Substitutions in a minibinder against the putative phosphohistidine phosphatase SixA

The target was the putative phosphohistidine phosphatase SixA from Alphaproteobacteria.

Target sequence: MALFGQLMARITLLRHGKSETPRVGISDFDRALIKRGQQNAENVGNMMVQQKMLPDFVLVSPAIRTKQTYEIVSQNWPDIAMLFVDSLYEATANQLMYVIEEQANNCENMMVIGHNPSLVVLLNRMVGSTHTDNNLSYFPTCCLADIGFEADRVRDIDPEDGRLLSIVRARDLDSRAL

Starting binder sequence: MTEQEEDARDFLEASSQDNVDMARALARALERASGEDAEREIEEMLHAMRRNLERMADVARTGSTEAYPVVKSLRRRR

Here is the predicted structure of the unmutated complex.
């Protein structure tokens, strides 16, 4: 939520879409989205356009499932800068926050496409002082959290003073509900 | 204590807290998931937790955080 006459920096956290079940013969890095995960990613990407929630910079884990999620989510976006960051694949919440800080530059609205547990842990740390809903401990695949900060740019945020603007689960974007 | 030794201690303390928070997140995900969905949650979260323990063991053994380039933001405040 933007205050009237004031810019608000934002971080949007997206967990990749639902992927293949673990199996012998394929590494975790290479597990791909299943059809339902692809459909959910498409719905999230379309919702972000419709609701004017697009970021100005995107950080993406290089795992196959996060690359696929990015490709599908962004398919109808204008050109927006993005970067694959190797350390996001096996990040803790602290490591995820440090990547955000290192890549913040002049970014006002940053999106991260990554994995649990770093996403759900970071979400709770960012909004824990302003939100008491235990639903924040559950961050399923293709769930999107939009977090606002009292700052003009991501590089200037206090990462523990976030305000949850919205949280959207992919099932809530069922085509009937659009 | 040297700056390097202080950085290693700070890294290990922060990484230990991350493990605690990640374990809580896994437990809550498993309250909501069963069957194949539980397998996905377990795989994703345990993969990250196992790697974090490996990094912690490495730092404890070597006394150095140089192999883990995101460490600068974990440094003690000055």

All structures were computer models, and every statement about binding is a prediction drawn from them rather than a measurement.

The first mutant carried E44Y in the binder's second helix. Glu44 had formed a salt bridge with target Arg15, hydrogen-bonded to target His16 and the Asn116 backbone, and rested against His115. Predicted binding was reduced. The mutant could not be placed reliably on the target, probably because a bulky, neutral ring cannot replace a carboxylate in this polar, positively charged pocket.

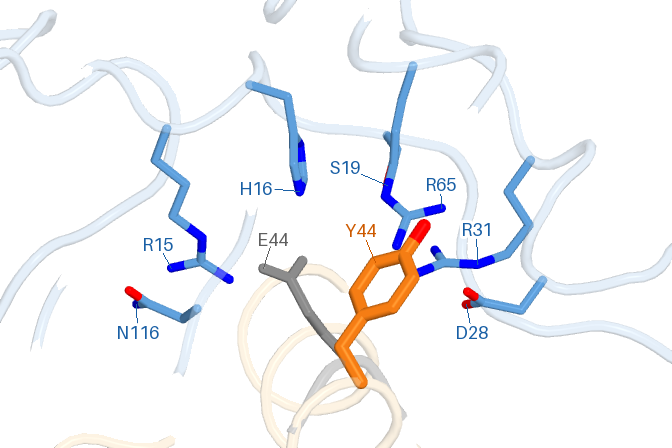
E44Y overlaid on the earlier pose near target Arg15, His16 and Asn116, with the old side chain gray, the new one orange and target residues blue. The close-ups each come from a single predicted structure, whose polar contacts are dashed; only those that persist from model to model count as bonds in the text.

E43L altered the neighboring binder residue, Glu43, which had touched target Pro22 and sat close to the like charge of target Asp28. Predicted affinity was lower than for the starting design, and the binding orientation became uncertain. Removing a repulsion might have been expected to help, so the old contacts did not explain the result.

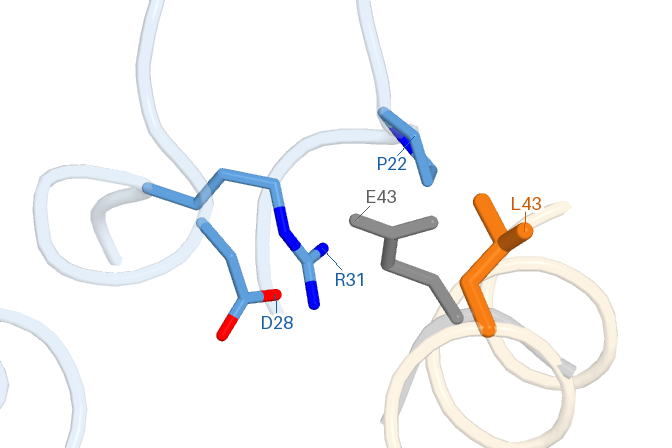
E43L overlaid on the earlier pose, with target Pro22, Asp28 and Arg31.

One turn earlier on that helix, E39Y replaced a glutamate that had leaned on target Thr21. The substitution was predicted to be harmful, and the starting sequence remained the working design. No dependable arrangement of the complex emerged, so poor accommodation of the larger ring was only a possible cause.

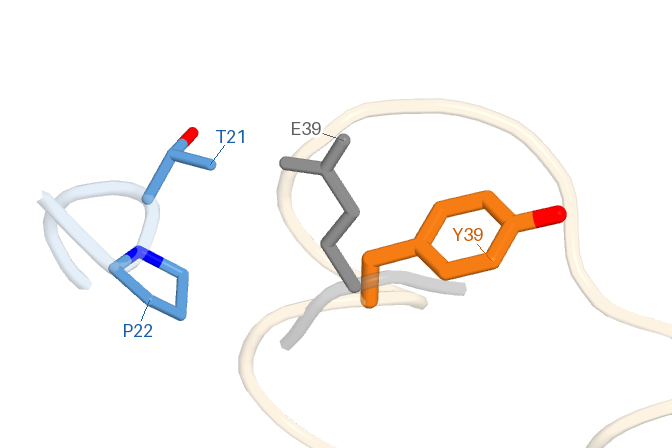
E39Y overlaid on the earlier pose, beside target Thr21 and Pro22.

In the binder's third helix, V70W replaced a valine that had only grazed target Tyr98. Predicted binding was greatly improved, and this mutant became the working design. Trp70 lay against target Asn94, Gln95 and Tyr98, while binder Arg76 and Arg77 gained salt bridges with target Glu101. The broad indole ring probably spanned a gap that valine could not, helping the third helix settle onto the target.

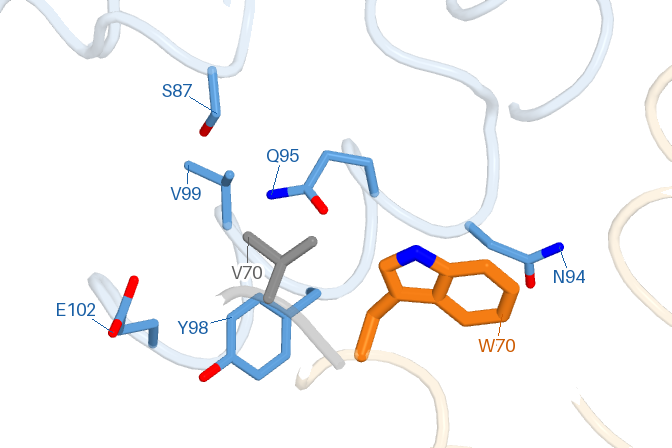
V70W with target Asn94, Gln95 and Tyr98.

N52A shortened Asn52, a second-helix residue that had rested on target Thr92. Predicted affinity fell far below that of the working design. The model no longer gave a trustworthy placement of the binder, suggesting that alanine was too small, or too nonpolar, to preserve an important fit against the threonine.

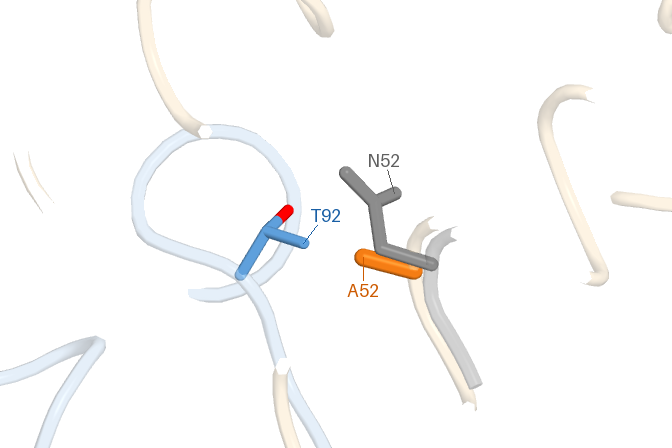
N52A overlaid on the earlier pose, next to target Thr92.

P69K changed the binder's third helix at Pro69, which had sat against target Tyr98. This was predicted to be very harmful. The binder adopted a different pose, in which Lys69 made no lasting contact with the target. Proline's compact ring often pairs well with an aromatic side chain, and a flexible, charged lysine probably lost that fit or altered the local backbone.

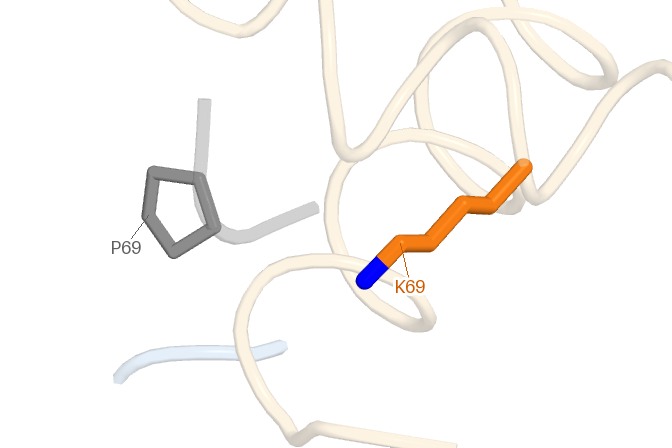
P69K with the old binder overlaid on the new pose and no target residue near enough to draw.

M45A trimmed a second-helix methionine that had contacted target Pro117. Predicted affinity was higher, and the substitution joined V70W in the working design. Ala45 still touched the proline. Binder Ala48 shifted its contact from target Pro117 to Glu90, binder Glu39 reached target Pro22, and binder Arg32 lost a hydrogen bond to target Asn135. The smaller side chain may have let the helix seat more comfortably.

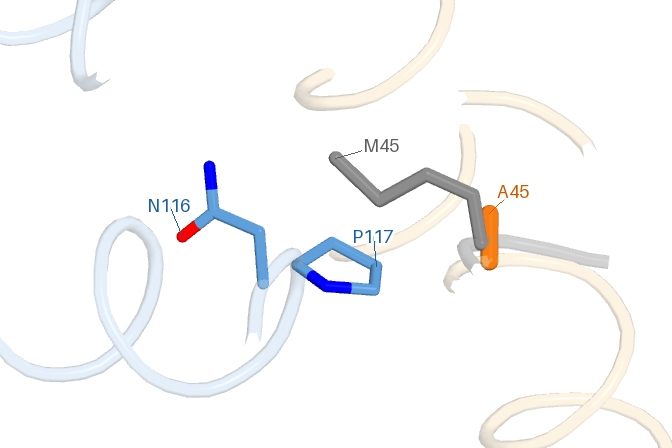
M45A beside target Asn116 and Pro117.

R32E reversed the charge of Arg32, a first-helix residue lying against target Tyr138. Predicted binding was essentially unchanged, and the substitution was not kept. Glu32 touched the same tyrosine, suggesting that this contact did not depend on charge. Binder Glu39 lost its contact with target Pro22 at no evident cost.

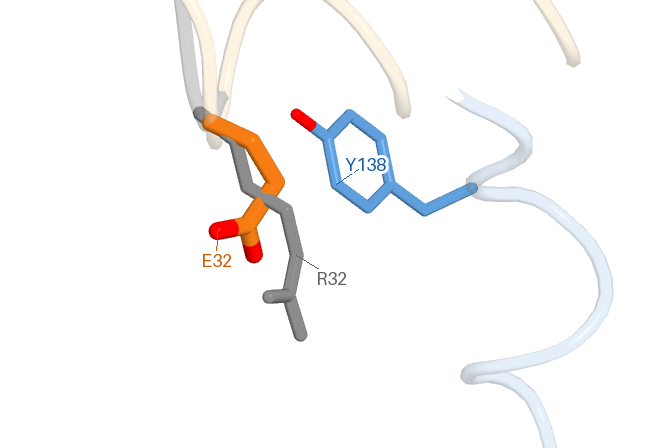
R32E next to target Tyr138.

Also in the first helix, M22L replaced a methionine that had rested on target Pro117. Predicted affinity was much lower. Leu22 still reached the proline, but binder Glu39 and Ala48 lost their respective contacts with target Pro22 and Glu90. Although both side chains are hydrophobic, branched leucine may have fitted less well than flexible methionine and nudged the neighboring helix out of position.

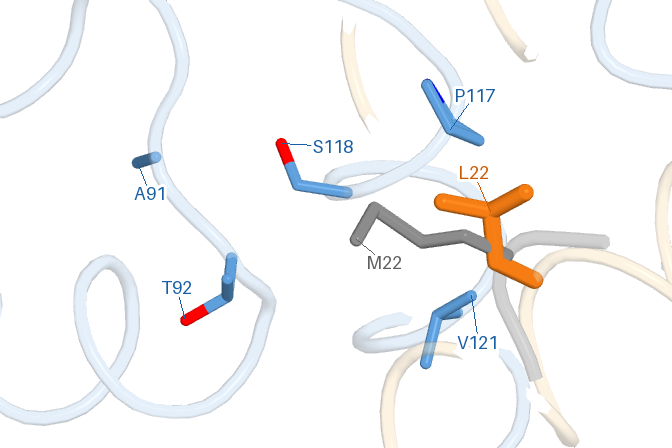
M22L among target Thr92, Pro117, Ser118 and Val121.

Near the binder's C-terminus, R77Y replaced an arginine that had formed a salt bridge with target Glu101 and touched target Pro159. The change was predicted to be harmless, though it offered no gain and was not adopted. Tyr77 only brushed those two residues, so the salt bridge appeared to be dispensable.

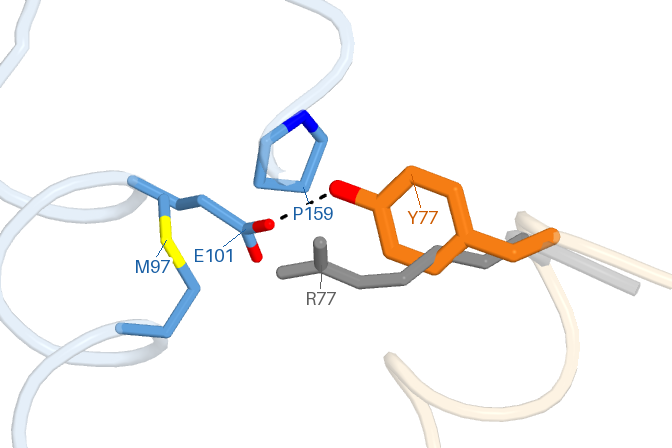
R77Y with target Met97, Glu101 and Pro159.

A25D put an acidic side chain in the first helix, where Ala25 had made only glancing contact with target Pro117, Val120 and Val121. Predicted binding was reduced. Asp25 pressed against target Val120 and hydrogen-bonded to Asn124 and Ser137, but binder Glu36, Glu39 and Glu44 lost their packing against target Thr21, Pro22 and His16, respectively. The cost of placing a charge beside a hydrophobic patch probably outweighed the new hydrogen bonds.

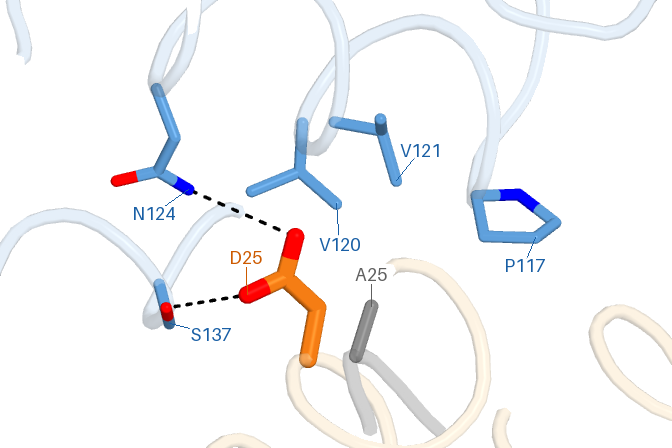
A25D with target Pro117, Val120, Val121, Asn124 and Ser137.

R32M placed an uncharged side chain at binder position 32, where arginine had contacted target Tyr138. Predicted affinity stayed about level, and the working design kept its arginine. Met32 lay against the tyrosine just as glutamate had, so the aliphatic part of any of these side chains seemed sufficient.

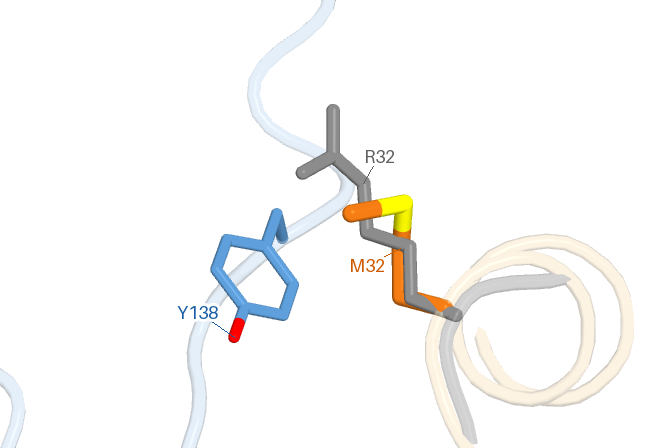
R32M next to target Tyr138.

N52Y introduced an aromatic ring where binder Asn52 had met target Thr92. Predicted binding was sharply reduced. Tyr52 found no stable partner on the target, although binder Asp18 gained a hydrogen bond to the backbone of target Asn94. Taken with N52A, this suggested a site suited to asparagine's size and polarity, with alanine too short and tyrosine too bulky.

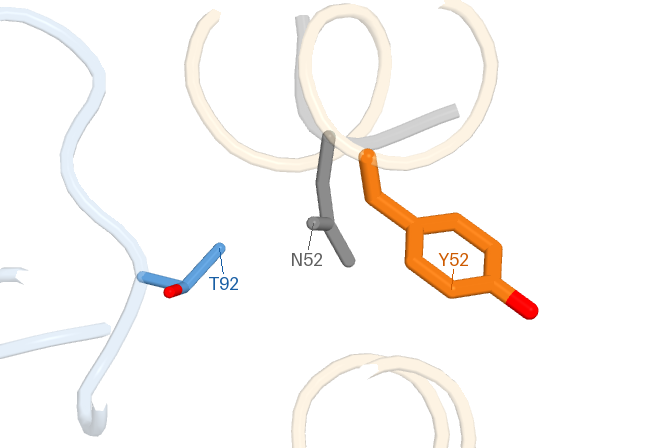
N52Y next to target Thr92.

In the second helix, H47R replaced a histidine that had touched target Asp28 and Glu90 and hydrogen-bonded to the latter. The substitution was predicted to be harmless but no improvement, and it was left out. Arg47 formed salt bridges with both acidic residues, while binder Arg55 lost its hydrogen bond to the target Glu90 backbone and other hydrogen bonds appeared elsewhere. The new charge pairs may only have repaid the cost of desolvating and ordering a long side chain.

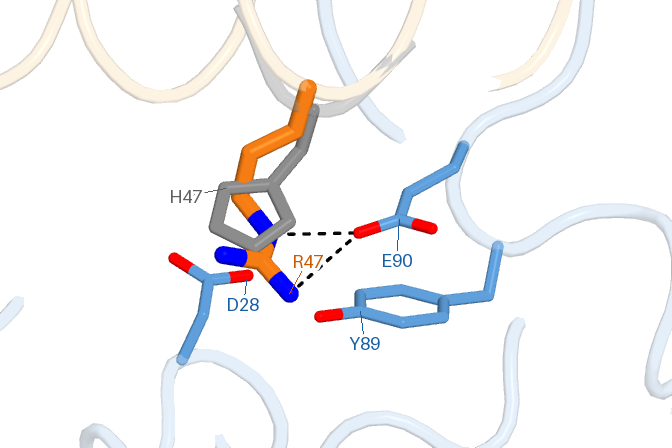
H47R with target Asp28, Tyr89 and Glu90.

E31S changed a first-helix glutamate that had made no persistent contact with the target. Predicted binding was about the same, so the working design stood. Ser31 also stayed clear of the target, consistent with a position outside the interface.

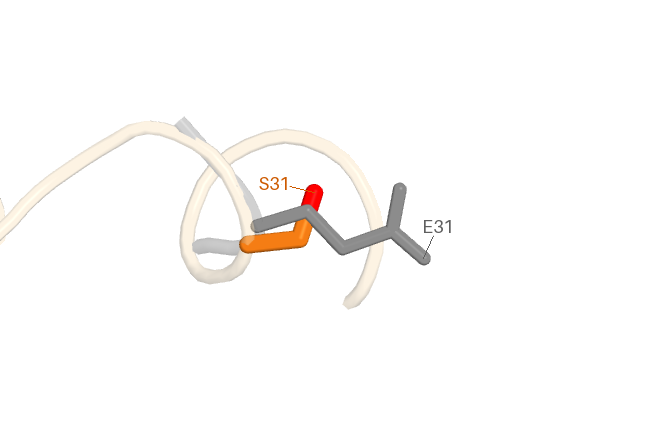
E31S, with no target residue near enough to draw.

R28L exchanged the binder's Arg28, which had lain against target Ser137, for leucine. There was no appreciable change in predicted affinity, and the mutant was set aside. Leu28 kept the contact with the serine, which apparently needed no positive charge.

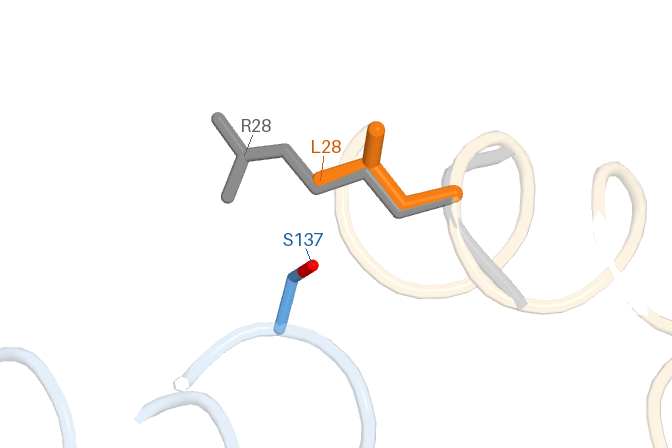
R28L beside target Ser137.

R40S shortened Arg40 in the second helix. The arginine had touched target Lys18 and Thr21 and hydrogen-bonded to the target Ser19 backbone, with its charge close to that of the lysine. Predicted binding was effectively unchanged, and arginine was retained. Ser40 only skimmed target Glu20, Thr21, Pro22 and Arg31. Relief of the repulsion may have balanced the lost contacts.

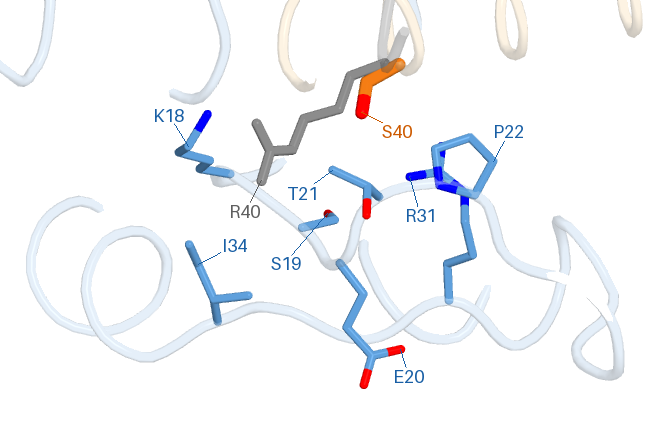
R40S with target Lys18, Ser19, Glu20, Thr21, Pro22 and Arg31.

A48R lengthened Ala48, a second-helix residue in contact with target Glu90. The effect on binding was predicted to be neutral, and the substitution was not carried forward. Arg48 lay against target Glu90 and His115 and hydrogen-bonded to His115 and the Tyr89 backbone. It also approached the positive charge of target Arg65, and binder Glu44 and His47 lost some packing, which together may have canceled the gains.

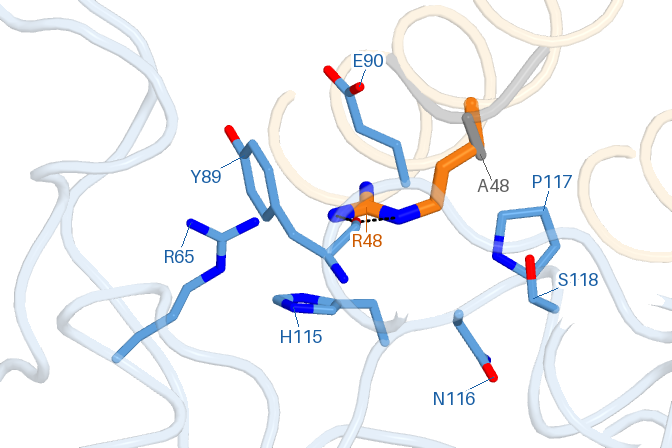
A48R among target Arg65, Tyr89, Glu90 and His115.

The best design overall carried V70W and M45A, and its predicted affinity was far higher than that of the start, with a confidently modeled interface.

Final binder sequence: MTEQEEDARDFLEASSQDNVDMARALARALERASGEDAEREIEEALHAMRRNLERMADVARTGSTEAYPWVKSLRRRR

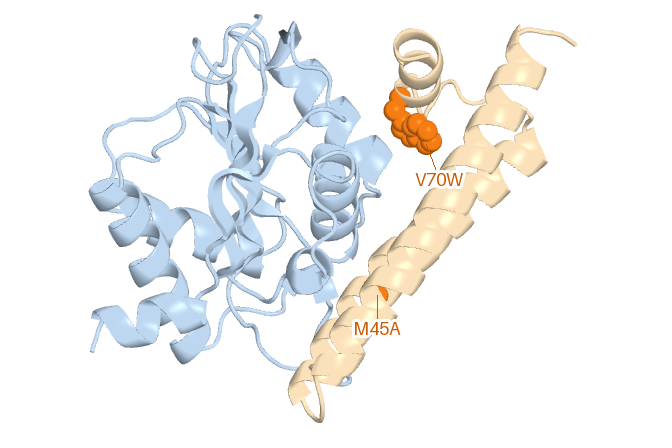
The whole final complex, with the target pale blue, the binder pale orange and the V70W and M45A side chains as orange spheres.

Overall, the predictions favored a large aromatic side chain at binder position 70, against target Asn94, Gln95 and Tyr98, with proline kept beside it at 69. Around target Pro117 they favored a small alanine at binder position 45 and a flexible methionine at 22. They also favored asparagine at 52 against target Thr92, glutamate at 44 facing target Arg15 and His16, and, for less clear reasons, the glutamates at 39 and 43. Binder Asp18 and Asp21 paired with target Arg125, binder Asp37 with target Lys18, and binder Glu41 with target Arg15, although no mutant tested these salt bridges.

The changes to avoid, according to the predictions, were tyrosine at binder positions 39, 44 or 52, alanine at 52, leucine at 22 or 43, lysine at 69, and aspartate at 25 beside the target's hydrophobic patch. Binder positions 28, 31, 32, 40, 47, 48 and 77 tolerated the substitutions tried. Extra hydrogen bonds or salt bridges did not by themselves raise predicted affinity, which appeared to depend more on matching each side chain's size and shape to the target surface.